Q: A phenylalanine sits on a helix of the target, a bacterial integrase SAM-like N-terminal domain-containing protein, beside a long loop. Our starting point is a 93-residue minibinder facing this site.

Target: MNEQKQLSEVIDLWKIDKKQYVKKSSFSAYTLLIENHLLPNFGNKIAIEEADVQNFVFQKLETGLSHKTIKDILIVLKMILKFGAKNKWLQYTPFDIQFPTEREKHTIEVLTKSDQKK

Starting binder: SKEKEKELVKKLIEIIDELIDELAKIAGMSEEEKEKEKEQMKELIEKSKHPKEKAGYYIYLVVLAVQKKYGIDFNDLFSKFYRRIRKLIKEFQ

Predicted structure:
Amino acid sequence: MNEQKQLSEVIDLWKIDKKQYVKKSSFSAYTLLIENHLLPNFGNKIAIEEADVQNFVFQKLETGLSHKTIKDILIVLKMILKFGAKNKWLQYTPFDIQFPTEREKHTIEVLTKSDQKK
Amino acid sequence: SKEKEKELVKKLIEIIDELIDELAKIAGMSEEEKEKEKEQMKELIEKSKHPKEKAGYYIYLVVLAVQKKYGIDFNDLFSKFYRRIRKLIKEFQ
Repeated sequence: MNEQKQLSEVIDLWKIDKKQYVKKSSFSAYTLLIENHLLPNFGNKIAIEEADVQNFVFQKLETGLSHKTIKDILIVLKMILKFGAKNKWLQYTPFDIQFPTEREKHTIEVLTKSDQKK
Repeated sequence: SKEKEKELVKKLIEIIDELIDELAKIAGMSEEEKEKEKEQMKELIEKSKHPKEKAGYYIYLVVLAVQKKYGIDFNDLFSKFYRRIRKLIKEFQ
């Protein structure tokens, strides 16, 4: 594939294309998620695998981001990846990403306390 | 079935034990620390009501614990073992 691009390069092209079709407020929201989350974590990647996205989700949950915010980040990532795949700049396989519920968060805390019992 | 779930739990524990072995080798964990971590994860997984749905979490939990304690980036090991877990789960569908 002679046209492979890093995600950061695909994002730049996606922004030019997407800006024409969305409200200014939506584009600003997408840009914020890209700059704060996607570029730092994936900007230099030419291949983004499900395992990497799942690890990113667990890490963001650990920092305290809400499920809604993380799902919004993944929506923007998927739009960019689909755009890149359509133009043959990268490959995209749909991700099956797991989100812990609030009950799973309590399970994680209980596990930590159990480890301390010893 | 109960028999399939028991087999899944056994195989999941085996994968977690291998992960702990690799983490211990890189981080320089003592044999005692390594065995303690294995027993803790075994108890966690055996008591789980939803081991299939939480399998990826078990990988993350042990990687996070060792990563925080020793200050080493283990993202590549997470990805390696997460892919193994996804393959295992598909076999038990």

What kind of evidence do we have?

A: Every structure and binding effect here is computed, not measured. Each variant carries swaps in the binder and is compared with the template, the best design so far.

Q: Is the Leu61 to Phe variant a weaker or stronger partner?

A: Far weaker, the prediction says. Leu61, on binder helix 3, rests against target Ile108. With Phe, no reliable complex emerges, perhaps because the ring is too bulky.

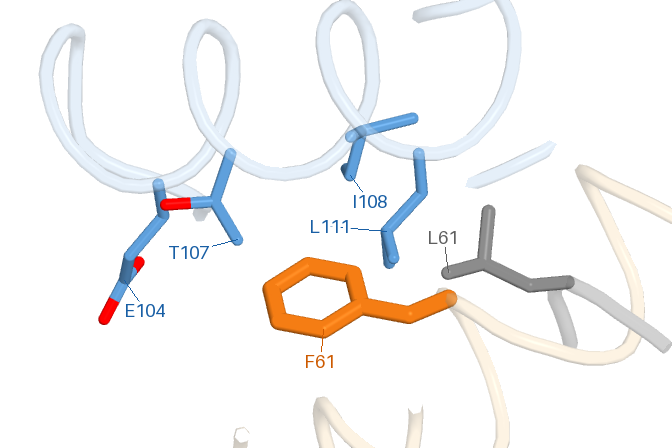
Leu61 to Phe near target Glu104, Thr107, Ile108 and Leu111, with the old side chain gray, the new one orange and target residues blue. Each close-up shows one of several predicted models, with close polar atoms joined by dashes; the description keeps to bonds found in a majority of the models.

Q: What does Gly56 to Pro do to binding?

A: Predicted binding strengthens, making this the template. On helix 3, glycine only grazes target Phe58, whereas proline's ring lies against it, plausibly adding nonpolar contact. The binder also shifts, losing its touch on target Leu111 while its Glu37 gains a hydrogen bond to target His106.

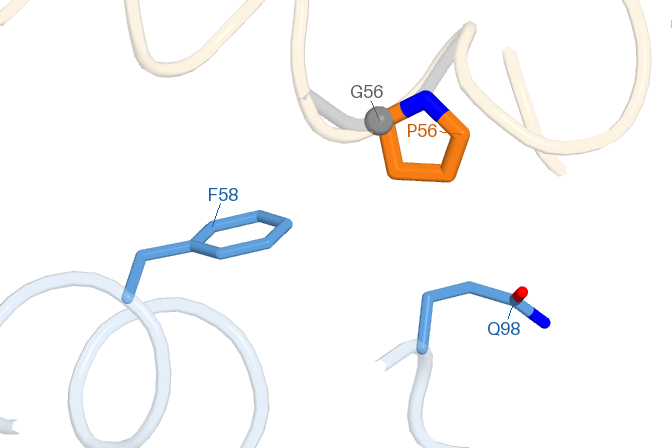
Gly56 to Pro near target Phe58 and Gln98, with the old binder laid onto the new pose.

Q: How do Glu33 to Val, Lys69 to Tyr and Arg86 to Lys together affect the bound state?

A: They stabilise it in the model, and all three enter the template. On helix 3, Tyr69 covers target Ile108 and Val110, a greasy patch that lysine hardly engaged. On helix 4, Lys86 keeps the salt bridges to target Glu50 and Asp96 and hydrogen-bonds to the latter's backbone. Val33, on helix 2, makes less contact than glutamate did. No single swap can take the credit.

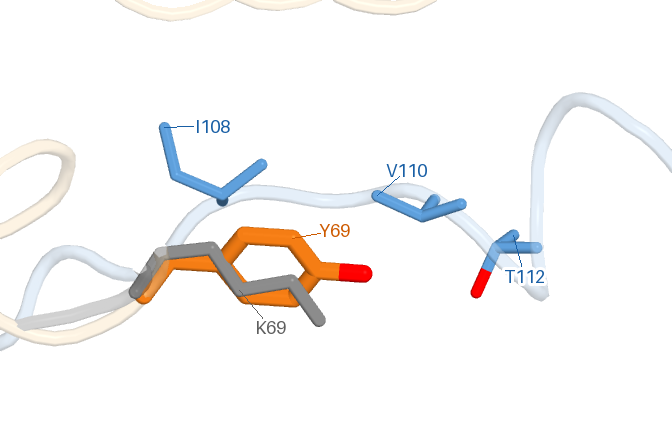
Lys69 to Tyr near target Ile108, Val110 and Thr112.

Q: Is Leu61 to Ala an improvement or a regression?

A: A predicted regression. In this template, Leu61 lies against target Glu104 and His106, while alanine merely brushes Ile108. The binder moves, losing its salt bridge to target Glu109 and hydrogen bond to His106. Since Phe also fared badly, the position seems to suit a medium-sized side chain.

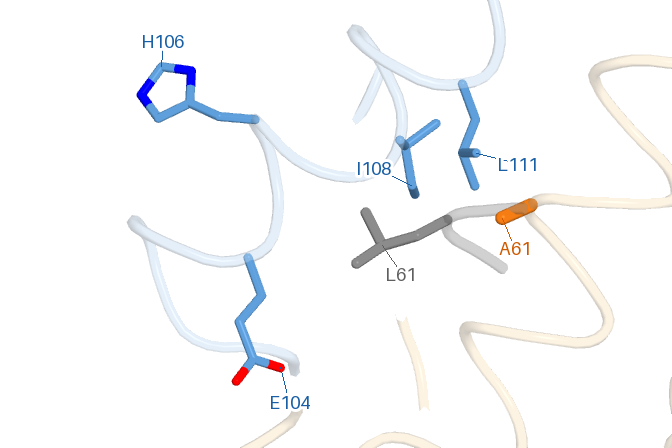
Leu61 to Ala near target Glu104, His106, Ile108 and Leu111.

Q: Where does a variant with Glu37 to Tyr, Tyr57 to Phe and Ala65 to Leu stand?

A: Far behind the template, as modelled. Position 37 on helix 2 loses its hold on target His106. On helix 3, Phe57 keeps its nonpolar contacts but lacks the hydroxyl for bonding to target Glu104's backbone. Leu65 meets target Thr112 instead of nestling against His106, Thr107 and Ile108. Any of these could contribute.

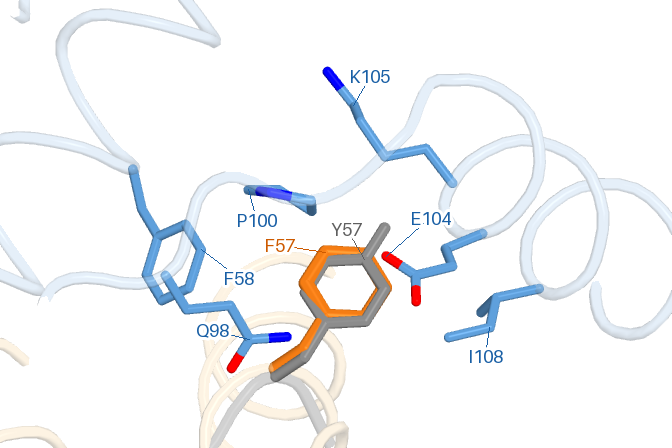
Tyr57 to Phe near target Phe58, Pro100, Glu104 and Ile108, with the old binder laid onto the new pose.

Q: Does Tyr57 to Val alone make a weaker or stronger partner?

A: A much weaker one, by prediction. Tyrosine spans target Phe58, Pro100 and Glu104 and bonds to the loop's backbone. Valine reaches only Pro100, and the binder shifts. The long ring probably ties the target's helix and loop into one binding surface.

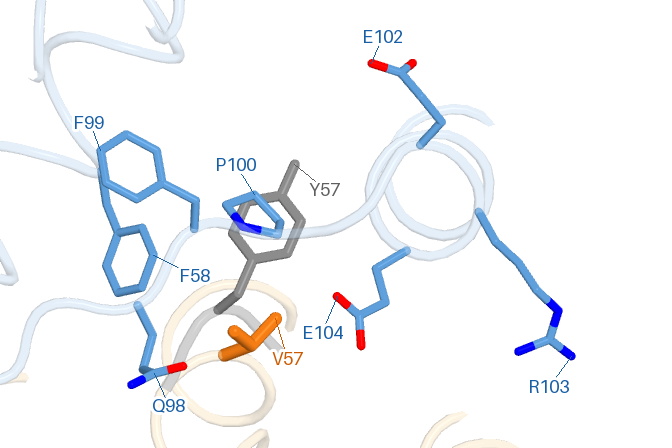
Tyr57 to Val near target Phe58, Pro100 and Glu104.

Q: What follows from Gln40 to Glu?

A: Computed binding is about unchanged, so the template stays. Gln40, on helix 2, touches target His106 and hydrogen-bonds to Glu109. Glutamate puts like charges together there, and binder Lys36 loses its salt bridge to Glu109. The contacts don't explain why this costs so little.

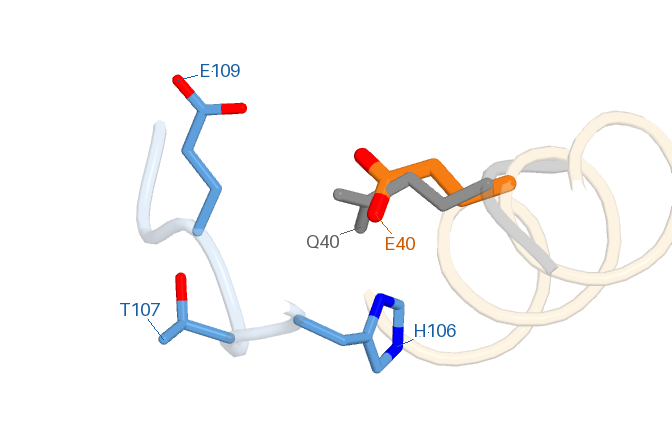
Gln40 to Glu near target His106, Thr107 and Glu109.

Q: What is the impact of Glu32 to Val, Met41 to Phe and Ala65 to Pro?

A: The modelled complex is greatly destabilised. On helix 2, position 32 has no lasting contact either way, and Phe41 touches target His106 as methionine did. Pro65 loses alanine's close fit against target His106 through Ile108, and the binder moves. Proline may distort the middle of helix 3, though its effect isn't isolated.

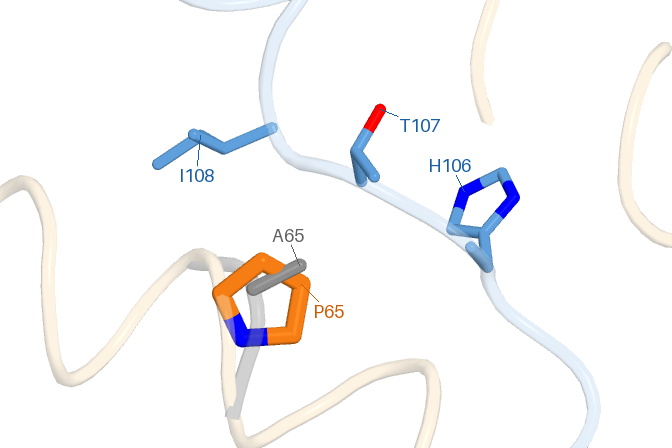
Ala65 to Pro near target His106, Thr107 and Ile108.

Q: Is Asn75 to His an improvement or a regression?

A: Neither; it is predicted to perform on par, and the template stays. On helix 4, asparagine hydrogen-bonds to target Asn55 and Gln59, histidine to Asp52 and Asn55. One polar arrangement seems to substitute for another.

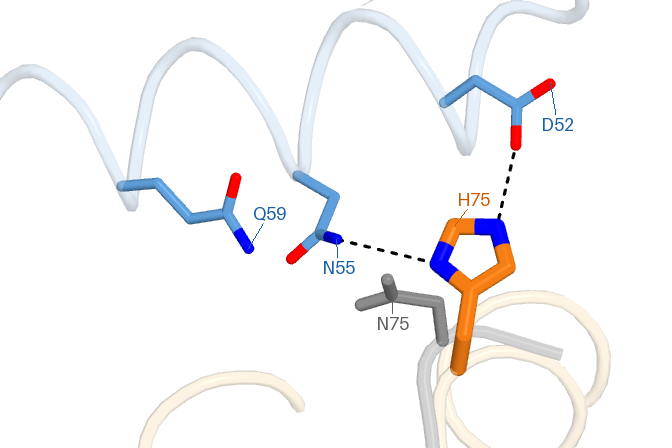
Asn75 to His near target Asp52, Asn55 and Gln59.

Q: Where do Lys36 to Asn, Tyr60 to Lys and Leu61 to Asn leave the binder?

A: Far behind in predicted binding, with no dependable placement. In the template, Lys36 pairs with target Glu109, Tyr60 on helix 3 covers target Phe58 and Gln59, and Leu61 meets the loop. Removing a charge pair and two largely nonpolar side chains together is probably too much.

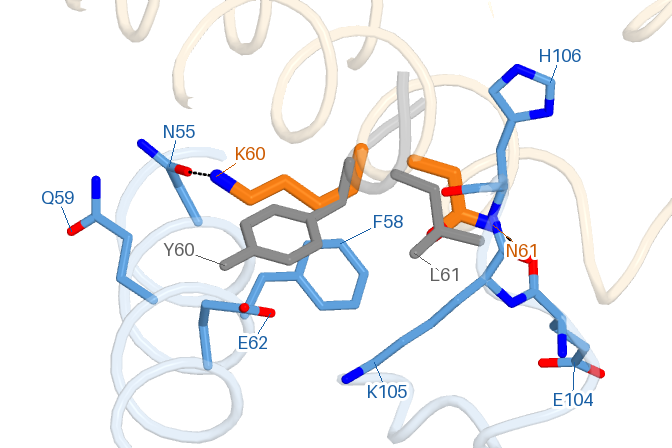
Tyr60 to Lys and Leu61 to Asn near target Phe58, Gln59, Glu104 and His106.

Q: Is Lys68 to Arg weaker or stronger?

A: Neither, the model suggests, so lysine stays. Both form a salt bridge from helix 3 to target Glu62, and arginine's extra contact with it brings no evident gain.

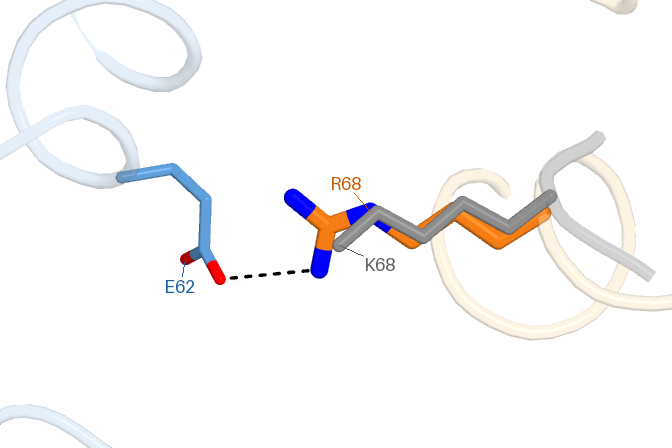
Lys68 to Arg beside target Glu62.

Q: What happens with Glu39 to Asp, Lys54 to Glu and Tyr60 to Asp?

A: Predicted binding becomes far weaker, and no convincing complex forms. Glu39 had no stable contact, but Lys54, on helix 3, paired with target Glu102 and Glu104, which should repel a glutamate. Asp60 replaces the ring over target Phe58 with another negative charge. Either could be responsible.

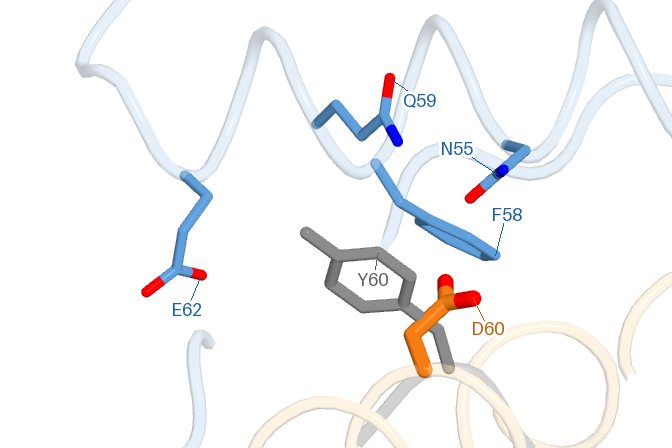
Tyr60 to Asp near target Phe58, Gln59 and Glu62, with the variant laid onto the earlier design's pose.

Q: How does Arg83 to Lys affect the bound state?

A: Its computed stability is about the same, so arginine stays. Either positive side chain reaches from helix 4 to form a salt bridge with target Glu49.

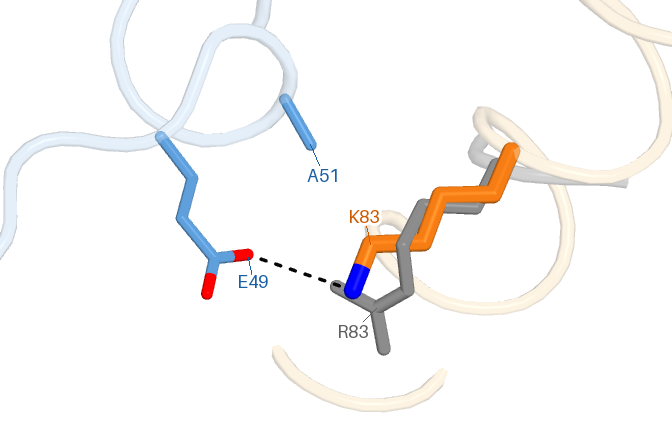
Arg83 to Lys near target Glu49 and Ala51.

Q: And is Arg83 to Ile an improvement or a regression?

A: Neither, by prediction, and the template is kept. Isoleucine gives up the bridge to target Glu49 without replacing it, suggesting that this charge pair adds little.

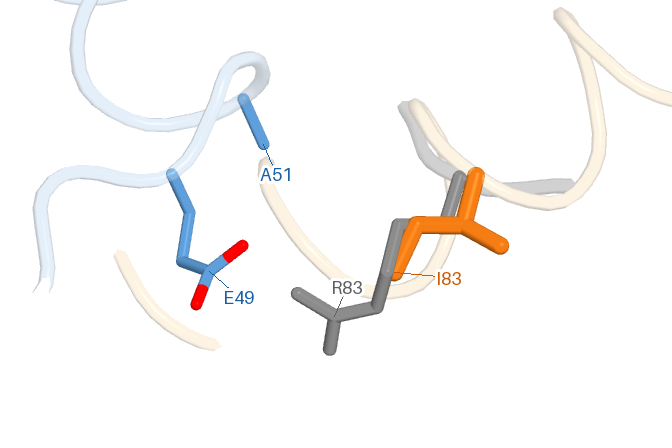
Arg83 to Ile near target Glu49 and Ala51.

Q: Where does Phe78 to Trp stand?

A: Ahead in predicted binding, and it becomes the template. Phe78, on helix 4, lies against target Asn55 and Phe58. Tryptophan keeps those contacts, extends to Gln54 and hydrogen-bonds to Ala51's backbone. The larger ring and its NH apparently outweigh the loss of binder Asn75's hydrogen bonds and Lys68's salt bridge.

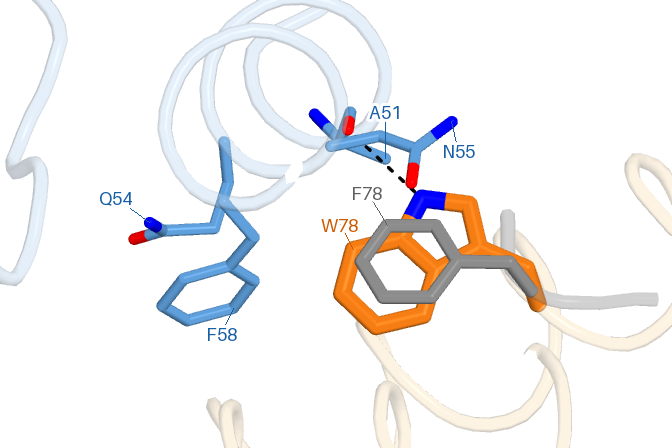
Phe78 to Trp near target Ala51, Gln54, Asn55 and Phe58.

Q: Does Glu53 to Lys give a weaker or stronger partner?

A: Neither, as computed, so glutamate stays. This helix 3 position only skims the target's loop near Gln98 with either side chain, which may be why its charge hardly matters.

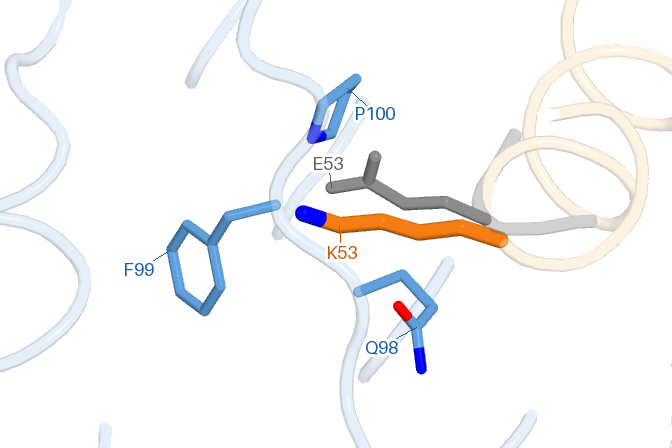
Glu53 to Lys near target Gln98, Phe99 and Pro100.

Q: What do Tyr60 to Asp, Val66 to Lys and Tyr82 to Pro do to binding?

A: It is expected to weaken sharply, with no trustworthy pose. Charges replace Tyr60, against target Phe58, Gln59 and Glu62, and Val66, against target Ile108. Proline may disrupt helix 4 while removing Tyr82's hydrogen bond to target Glu50 and contacts with Ala51 and Gln54. Their shares can't be separated.

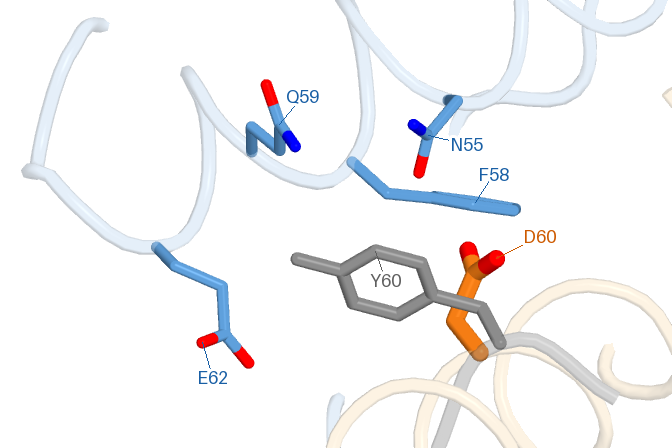
Tyr60 to Asp near target Asn55, Phe58, Gln59 and Glu62, with the variant laid onto the earlier design's pose.

Q: Which design is best overall?

A: The one carrying Val33, Pro56, Tyr69, Trp78 and Lys86. It is predicted to bind far better than the start, with a confidently modelled interface.

Final binder: SKEKEKELVKKLIEIIDELIDELAKIAGMSEEVKEKEKEQMKELIEKSKHPKEKAPYYIYLVVLAVQKYYGIDFNDLWSKFYRRIKKLIKEFQ

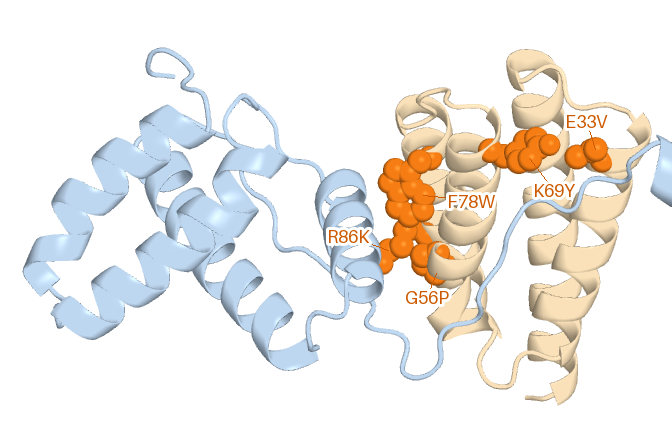
The final complex, with the target pale blue, the binder pale orange and side chains that differ from the start as orange spheres.

Q: What does this target want from a binder?

A: The predictions favor rings around target Phe58: binder Pro56, Tyr57, Tyr60 and Trp78, with Tyr57 and Trp78 also bonding to the target's backbone. Along the target's loop from His106 to Val110, they favor medium-sized Leu61 and, on evidence from combined swaps, small Ala65, nonpolar Val66 and aromatic Tyr69. The best design also offers Glu37 to target His106, Tyr82 to Glu50, and Lys54 and Lys86 to acidic neighbours, though none is tested alone. Binder positions 40, 53, 68, 75 and 83 tolerate the swaps tried.

The predictions argue against shrinking Tyr57 or making Leu61 much larger or smaller. Less certainly, they discourage charges at 60 or 66, an acid at 54, and proline at 65 or 82.